Researcher: This site on a PLAT domain-containing protein from Actinomycetes mixes strands, tryptophans and acidic loops. How does an antibody Fv cover the greasy parts while satisfying the polar groups beside them?

The target is: MMELNAESAIKAGGWDPRYAVTLAVAVQDGVAAALVDTNGDEADIDLDEYVRGPDGEWQEAGSGSADDQGTHWSWQMVSIWGRTSPGRTVEIEYLGVSHSTVALETGWWLFIAPSTDDSDALPRRIQR

The starting Fv is: VH: QITLKESGPTLVKPTQTLTLTCTFSGFSLSTAVIAVSWIRQPPGKALEWLASIDADNLKSYNPSLKSRLTVTKDTSKNQVVLTMTNMDPVDTATYYCARGYFPRLDYWGQGTLVTVSS VL: DIQMTQSPSSLSTSVGDRVTITCRASQDVSKYLAWYQQKPGKAPKLLIYDATSLQSGVASRFSGSGSGTDFTFTISSLQPEDVATYFCQQSWNYNWTFGQGTKLEIK

Here is the predicted structure of the unmutated complex.
């Protein structure tokens, strides 16, 4: 499995493909993350984080149980996620730079970037 | 002055559920943007991270123990609660709560020894 | 899990001596390696983070080196108050794992 996408995120996280549904995936340089509905009922959402190893394979960096929006810092990456109308563009500010991402057909969106060592340096959604 | 204090039973029987509470003074969980972690140390052994909860309620668990752990936050009581099911004598340890992001945990509780025996 | 293996498990030496403790990670953890000091009945105290960076308020006799899988912690001149257990911890991922510790005593 060489690329992280909606299908491969289920395998990479060790989830059961009969039930688990990928809600969003983000890849940036050497970091990646996926939001996974672990049981298919949106009651148990996991944020799974990955780092690309020197062999080019994605290595598990961590996971956590997420609410339907949030922001997280780790040594490897920052993440911000939420829900909105499918296809809607979401604008993000991080380190003084504007970025955009798009809510998938699930209505979920996810933005990640490599972190700094300042745990207070977090992405934020830009309003209207 | 920021303090953390662990509370809960000091003796638990095998198979019972352990519930530990970390109570915070000197800052508010409802307004603080920081993570809280539970860490244990069996007597004479290495520290083991158990679970963390951040300001946005992201809950992370040690994968080897995930099926047994639940961490929650009660901002009205300024508390973080750990529940660990199906206790076994190997779970005998001092349990700490701590605040911050690894490795920079700026405040720790004093720790509470939980003994698991029949 | 990323396993952290320390050496030696215990060490007895004299005041003024140079102390060296090593830590090996089971996989590449880049610079994300910390060293802690723990005295009996107390919570751990962070000494070194990012393999080589001294935490604020920590004495300059403590230092760290290495990257990847092999790391070294050094006390340049042992002081009586340095009697403690020292251990490493990786923060490369957030299944944060710790070394078993090195118990340091004075002869």
């Amino acid at each position: 499995m060489m690329e992280l996408n909606a299908e491969s995120a289920i395998k990479a996280g060790g989830w059961d493909p009969r039930y688990a549904v990928t809600l969003a995936v983000a890849v940036q340089d050497g970091v990646a993350a996926a939001l996974v509905d672990t049981n298919g009922d949106e009651a148990d959402i996991d944020l799974d984080e990955y780092v690309r190893g020197p062999d080019g394979e994605w290595q598990e960096a961590g996971s956590g149980s997420a609410d339907d929006q949030g922001t997280h810092w780790s040594w490897q990456m920052v993440s911000i996620w939420g829900r909105t109308s499918p296809g809607r563009t979401v604008e993000i500010e991080y380190l003084g730079v504007s970025h955009s991402t798009v809510a998938l057909e699930t209505g979920w969106w996810l933005f990640i970037a490599p972190s700094t060592d300042d745990s207070d340096a977090l992405p934020r959604r830009i309003q209207r | 002055q920021i303090t953390l204090k662990e509370s809960g039973p000091t003796l638990v029987k095998p198979t019972q559920t352990l519930t530990l509470t970390c109570t915070f003074s000197g800052f508010s969980l409802s307004t603080a943007v920081i993570a809280v972690s539970w860490i244990r140390q069996p007597p004479g052994k290495a520290l083991e991270w158990l679970a963390s909860i951040d300001a946005d309620n992201l809950k992370s668990y040690n994968p080897s123990l995930k099926s047994r752990l639940t961490v929650t936050k009660d901002t009205s009581k300024n508390q973080v609660v750990l529940t660990m099911t199906n206790m076994d004598p190997v779970d005998t340890a001092t349990y700490y709560c701590a605040r911050g992001y690894f490795p920079r945990l700026d405040y720790w509780g004093q720790g509470t020894l939980v003994t698991v025996s029949s | 899990d990323i396993q952290m293996t320390q050496s030696p498990s215990s060490l007895s030496t004299s005041v003024g001596d140079r102390v060296t403790i090593t830590c090996r990670a089971s996989q590449d953890v880049s610079k994300y390696l910390a060293w802690y000091q723990q005295k009996p009945g107390k919570a751990p105290k962070l000494l070194i983070y990012d393999a080589t960076s001294l935490q604020s308020g920590v004495a300059s006799r403590f230092s760290g080196s290495g990257s990847g899988t092999d790391f070294t912690f050094t006390i340049s001149s042992l002081q009586p108050e340095d009697v403690a257990t020292y251990f490493c911890q990786q923060s490369w991922n957030y299944n944060w794992t710790f070394g078993q510790g090195t118990k340091l005593e004075i002869k």

Modeller: We can compare variants, each made from the best design so far, the template. All structures and binding outcomes here are computed predictions, not measurements. H: and L: mark the binder's heavy and light chains, target residues have no prefix, and numbering is sequential along each chain.

Researcher: H:L58, in CDR-H2, rests against L47, G64, A66, H72 and W81. Does H:L58→Q reduce affinity?

Modeller: Yes, predicted affinity falls sharply, and no reliable binding arrangement emerges. A polar amide probably suits this largely hydrophobic patch poorly.

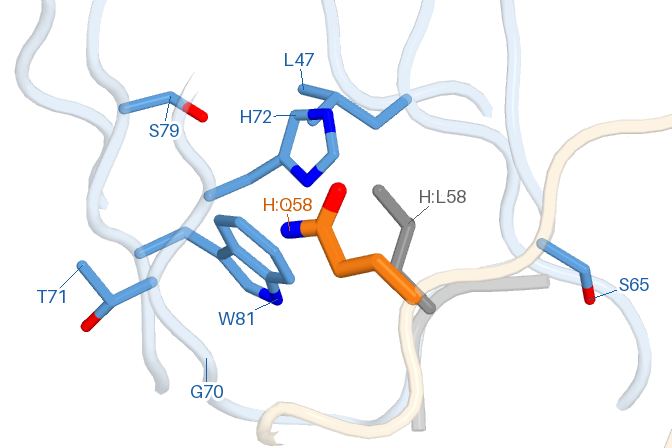
H:L58→Q overlaid on the template's pose near L47, H72 and W81, with the old side chain gray, the new orange and target residues blue. Here and below, any dashes link polar atoms that lie close in one sampled model; the text goes by what most predictions agree on, which may be fewer bonds.

Researcher: L:Y94, in CDR-L3, touches E49, G62, H72 and S74, and shares a backbone hydrogen bond with A61. Is the L:Y94→W variant a better binder?

Modeller: Yes, it is predicted to be far better and becomes the template. Tryptophan keeps those contacts and adds packing against A61 and S63, although H:Y101 leaves W73 and S119. A better fit along this strand may explain the gain.

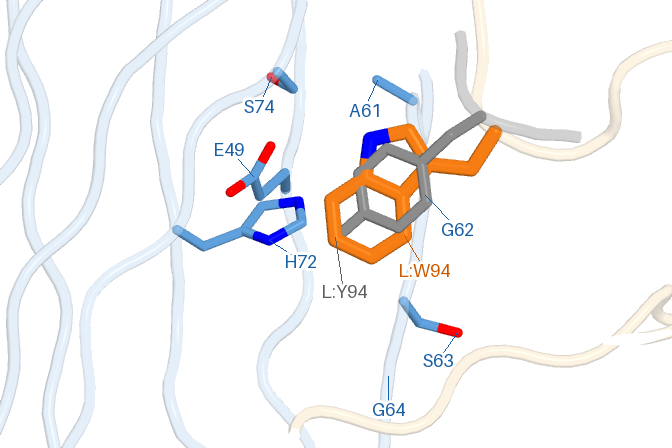
L:Y94→W beside E49, A61, S63 and H72.

Researcher: H:K59 in CDR-H2 pairs backbones with S65, while L:W92 in CDR-L3 touches V51 and Q59 and hydrogen-bonds through its backbone to Q76. Summarise the consequence of H:K59→S with L:W92→D.

Modeller: Greatly reduced binding is predicted, and the complex cannot be placed with confidence. Trading an aromatic ring for a carboxylate near an acidic target is a plausible cause, but neither edit is isolated.

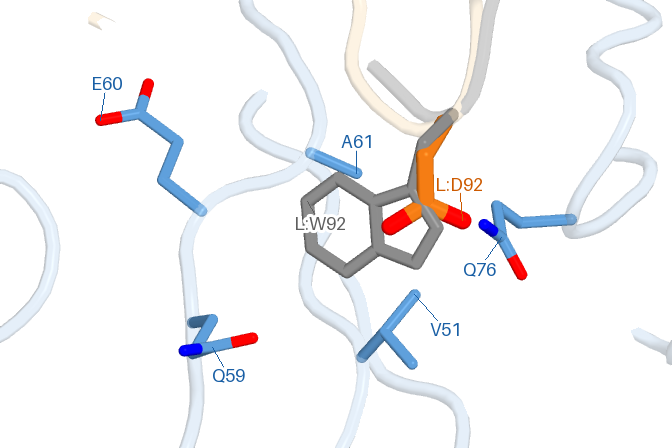
L:W92→D overlaid on the template's pose near V51, Q59 and Q76.

Researcher: Returning to the leucine against L47 and W81, what does H:L58→G do to affinity?

Modeller: It lowers predicted affinity steeply, leaving the pose uncertain. Together with the glutamine result, this suggests that the patch needs nonpolar bulk.

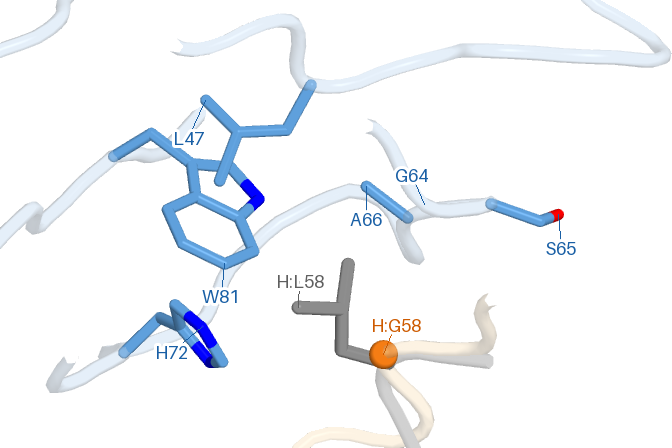
H:L58→G overlaid on the template's pose near L47, H72 and W81.

Researcher: H:G100, in CDR-H3, has no consistent target contact. How does H:G100→R compare with the template?

Modeller: It outperforms the template in the predictions and is carried forward. Arginine only grazes H72, but elsewhere H:V33 meets L122, H:F102 meets D120 and L:K31 meets D117. The benefit may be indirect, with the loss of flexible glycine steadying the loop.

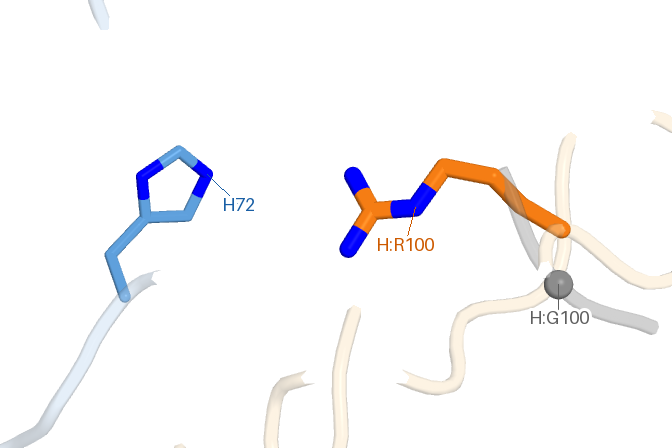
H:G100→R near H72.

Researcher: H:A32 in CDR-H1 touches T71, and H:P103 in CDR-H3 lies against W73 and W75. Does H:A32→V with H:P103→D reduce affinity?

Modeller: No, predicted affinity increases, and both edits enter the template. Valine reaches T71, H72 and L122, while aspartate keeps only W73. Among other shifts, H:F102 gains D118, L:W92 gains W75 and H:V33 loses L122. Valine's extra methyl groups may fill spare room, though the credit belongs to the pair.

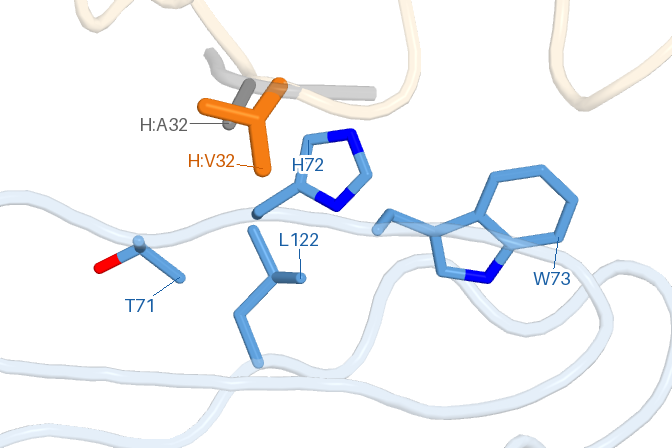
H:A32→V among T71, H72, W73 and L122.

Researcher: In CDR-H3, H:F102 now contacts W73, D118, S119 and D120, and H:D103 contacts W73. Does H:F102→L with H:D103→V make a better binder?

Modeller: No, predicted binding is on par, so the template stays. Leucine keeps only W73 and D120, while valine touches both W73 and W75. Packing gained at one position may offset packing lost at the other.

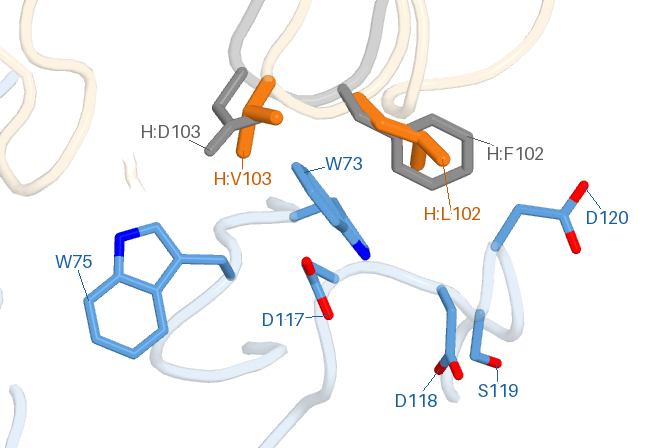
H:F102→L and H:D103→V near W73, W75, D118 and D120.

Researcher: H:N57, in CDR-H2, sits against D67 and hydrogen-bonds to it. Summarise the consequence of H:N57→Y.

Modeller: Reduced binding is expected. Tyrosine merely brushes S65 and D67, and the hydrogen bond disappears. The short amide probably positions a donor for the carboxylate in a way the long ring cannot.

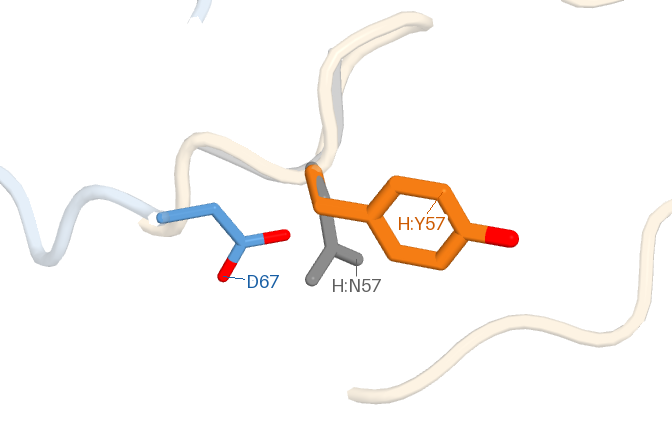
H:N57→Y beside D67.

Researcher: What does H:N57→L with H:F102→N do, replacing both that partner of D67 and the ring between W73 and the acidic loop?

Modeller: It lowers predicted affinity. Leucine touches D67 but has no side-chain donor. Asparagine keeps W73 and hydrogen-bonds to S119, while H:D103 loses W73. The missing D67 bond may matter again, but so may the reduced CDR-H3 packing.

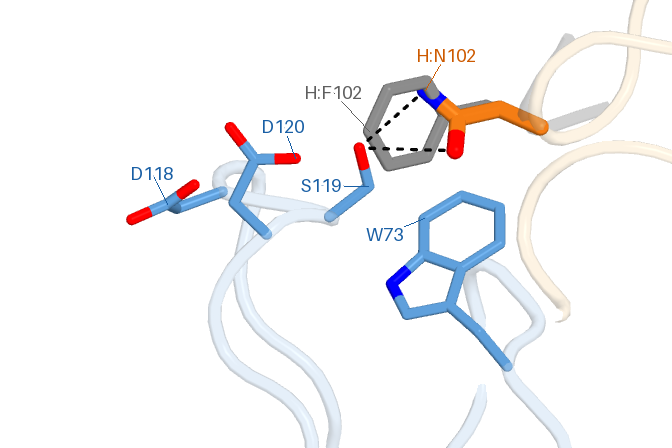
H:F102→N near W73, D118, S119 and D120.

Researcher: H:D56, in CDR-H2, touches G70 and hydrogen-bonds to the backbone of T71. How does H:D56→N compare with the template?

Modeller: It falls far short in predicted affinity. Asparagine keeps the T71 bond but leaves G70. Despite some gains elsewhere, H:V32 loses T71 and H72, and H:N57 loses its D67 bond. The two side chains are similar in shape, so the carboxylate itself may help position these loops.

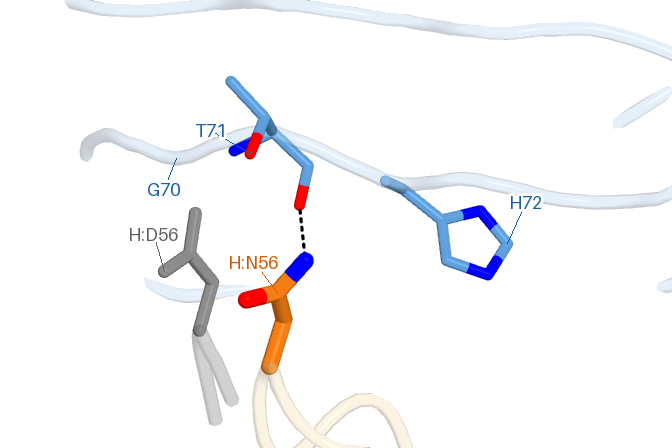
H:D56→N beside G70, T71 and H72.

Researcher: L:W92 now lies against Q59 and W75, and L:W94 spans E49, A61 to S63, H72 and S74. Does L:W92→R with L:W94→Y reduce affinity?

Modeller: Yes, modelled affinity decreases. Both positions keep their backbone bonds, but arginine loses Q59, as does L:Q27, and tyrosine no longer packs against E49, A61 or S74. The earlier tyrosine comparison suggests that the reversal contributes, while arginine's share is unclear.

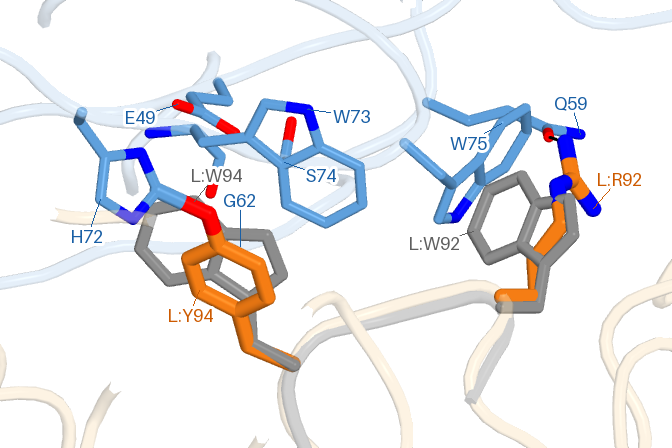
L:W92→R and L:W94→Y near E49, Q59, H72 and W75.

Researcher: H:R104, in CDR-H3, forms a salt bridge with D118. Is the H:R104→K variant a better binder?

Modeller: No, the two are predicted to bind about equally, and arginine stays. Lysine makes no lasting target contact, so the bridge probably adds little, perhaps because water competes for both charges.

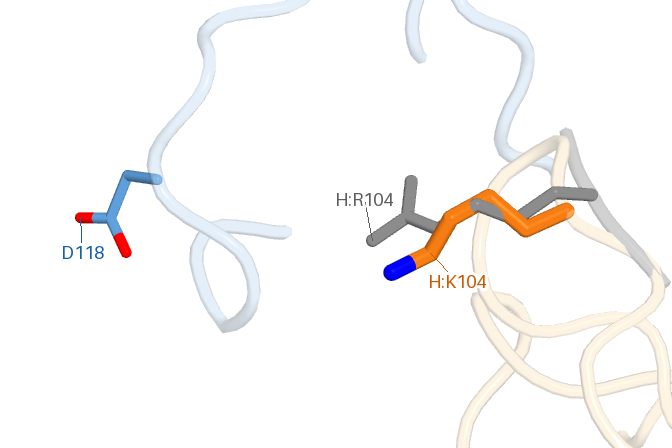
H:R104→K near D118.

Researcher: Summarise the consequence of L:W94→Q, which removes the ring lying across E49, A61 to S63, H72 and S74.

Modeller: Predicted binding is essentially unaltered, and tryptophan stays. Glutamine keeps the A61 backbone pairing and hydrogen-bonds to the backbone of S63. That bond may compensate for the lost packing, so a ring seems optional. The contacts do not fully explain why tyrosine does worse.

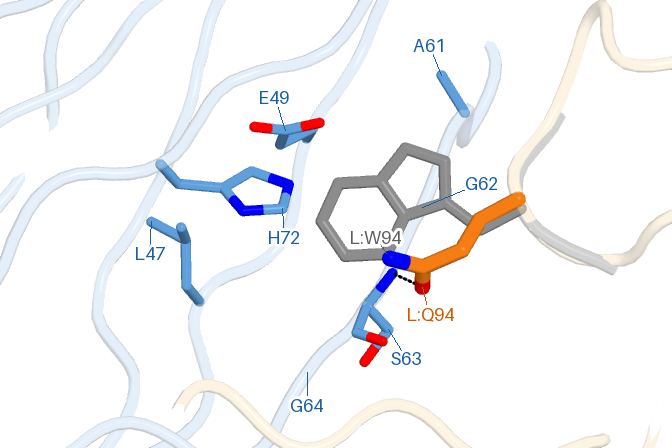
L:W94→Q beside E49, A61, S63 and H72.

Researcher: H:R100 now only skims W73. What does H:R100→S do to affinity?

Modeller: Nothing meaningful: predicted affinity holds steady, and the template is unchanged. Serine has no persistent contact, H:F102 loses D118 and H:D103 loses W73. This supports the inference that replacing glycine matters more than adding a positive charge.

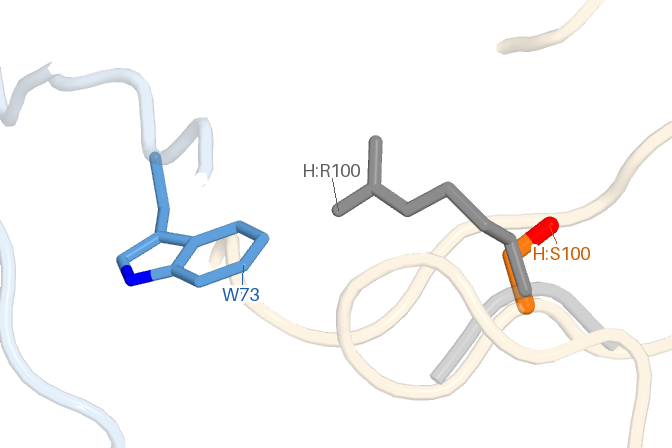
H:R100→S near W73.

Researcher: Which design ranks best overall?

Modeller: The one carrying H:A32→V, H:G100→R, H:P103→D and L:Y94→W. It is predicted to bind far better than the start, with a confidently modelled interface.

Its sequence is: VH: QITLKESGPTLVKPTQTLTLTCTFSGFSLSTVVIAVSWIRQPPGKALEWLASIDADNLKSYNPSLKSRLTVTKDTSKNQVVLTMTNMDPVDTATYYCARRYFDRLDYWGQGTLVTVSS VL: DIQMTQSPSSLSTSVGDRVTITCRASQDVSKYLAWYQQKPGKAPKLLIYDATSLQSGVASRFSGSGSGTDFTFTISSLQPEDVATYFCQQSWNWNWTFGQGTKLEIK

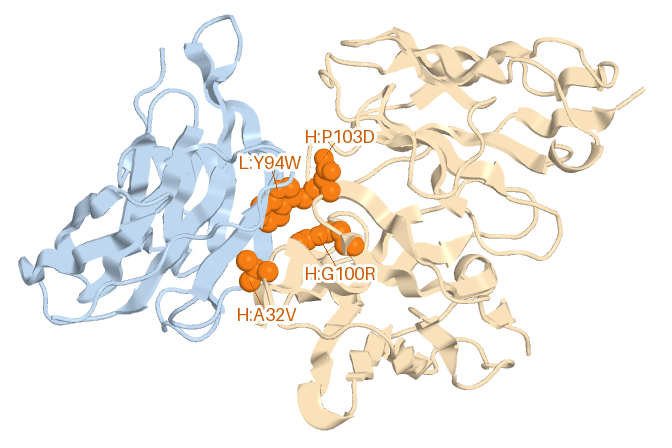
The whole final complex, with the target pale blue, the binder pale orange and side chains that differ from the start as orange spheres.

Researcher: What does this target want from a binder?

Modeller: In CDR-H2, the predictions favor aspartate at H:56 against G70 and T71, a compact donor at H:57 for D67, and nonpolar leucine at H:58 against L47 and W81. In CDR-L3, they favor tryptophan or glutamine at L:94 along the A61 strand. Tryptophan at L:92, and valine at H:32 alongside aspartate at H:103, are supported only by paired edits. H:100 accepts arginine or serine, and the salt bridge from H:104 appears dispensable despite the target's acidity.

The predictions argue against glutamine or glycine at H:58, asparagine at H:56, tyrosine at H:57 or L:94, and glycine at H:100.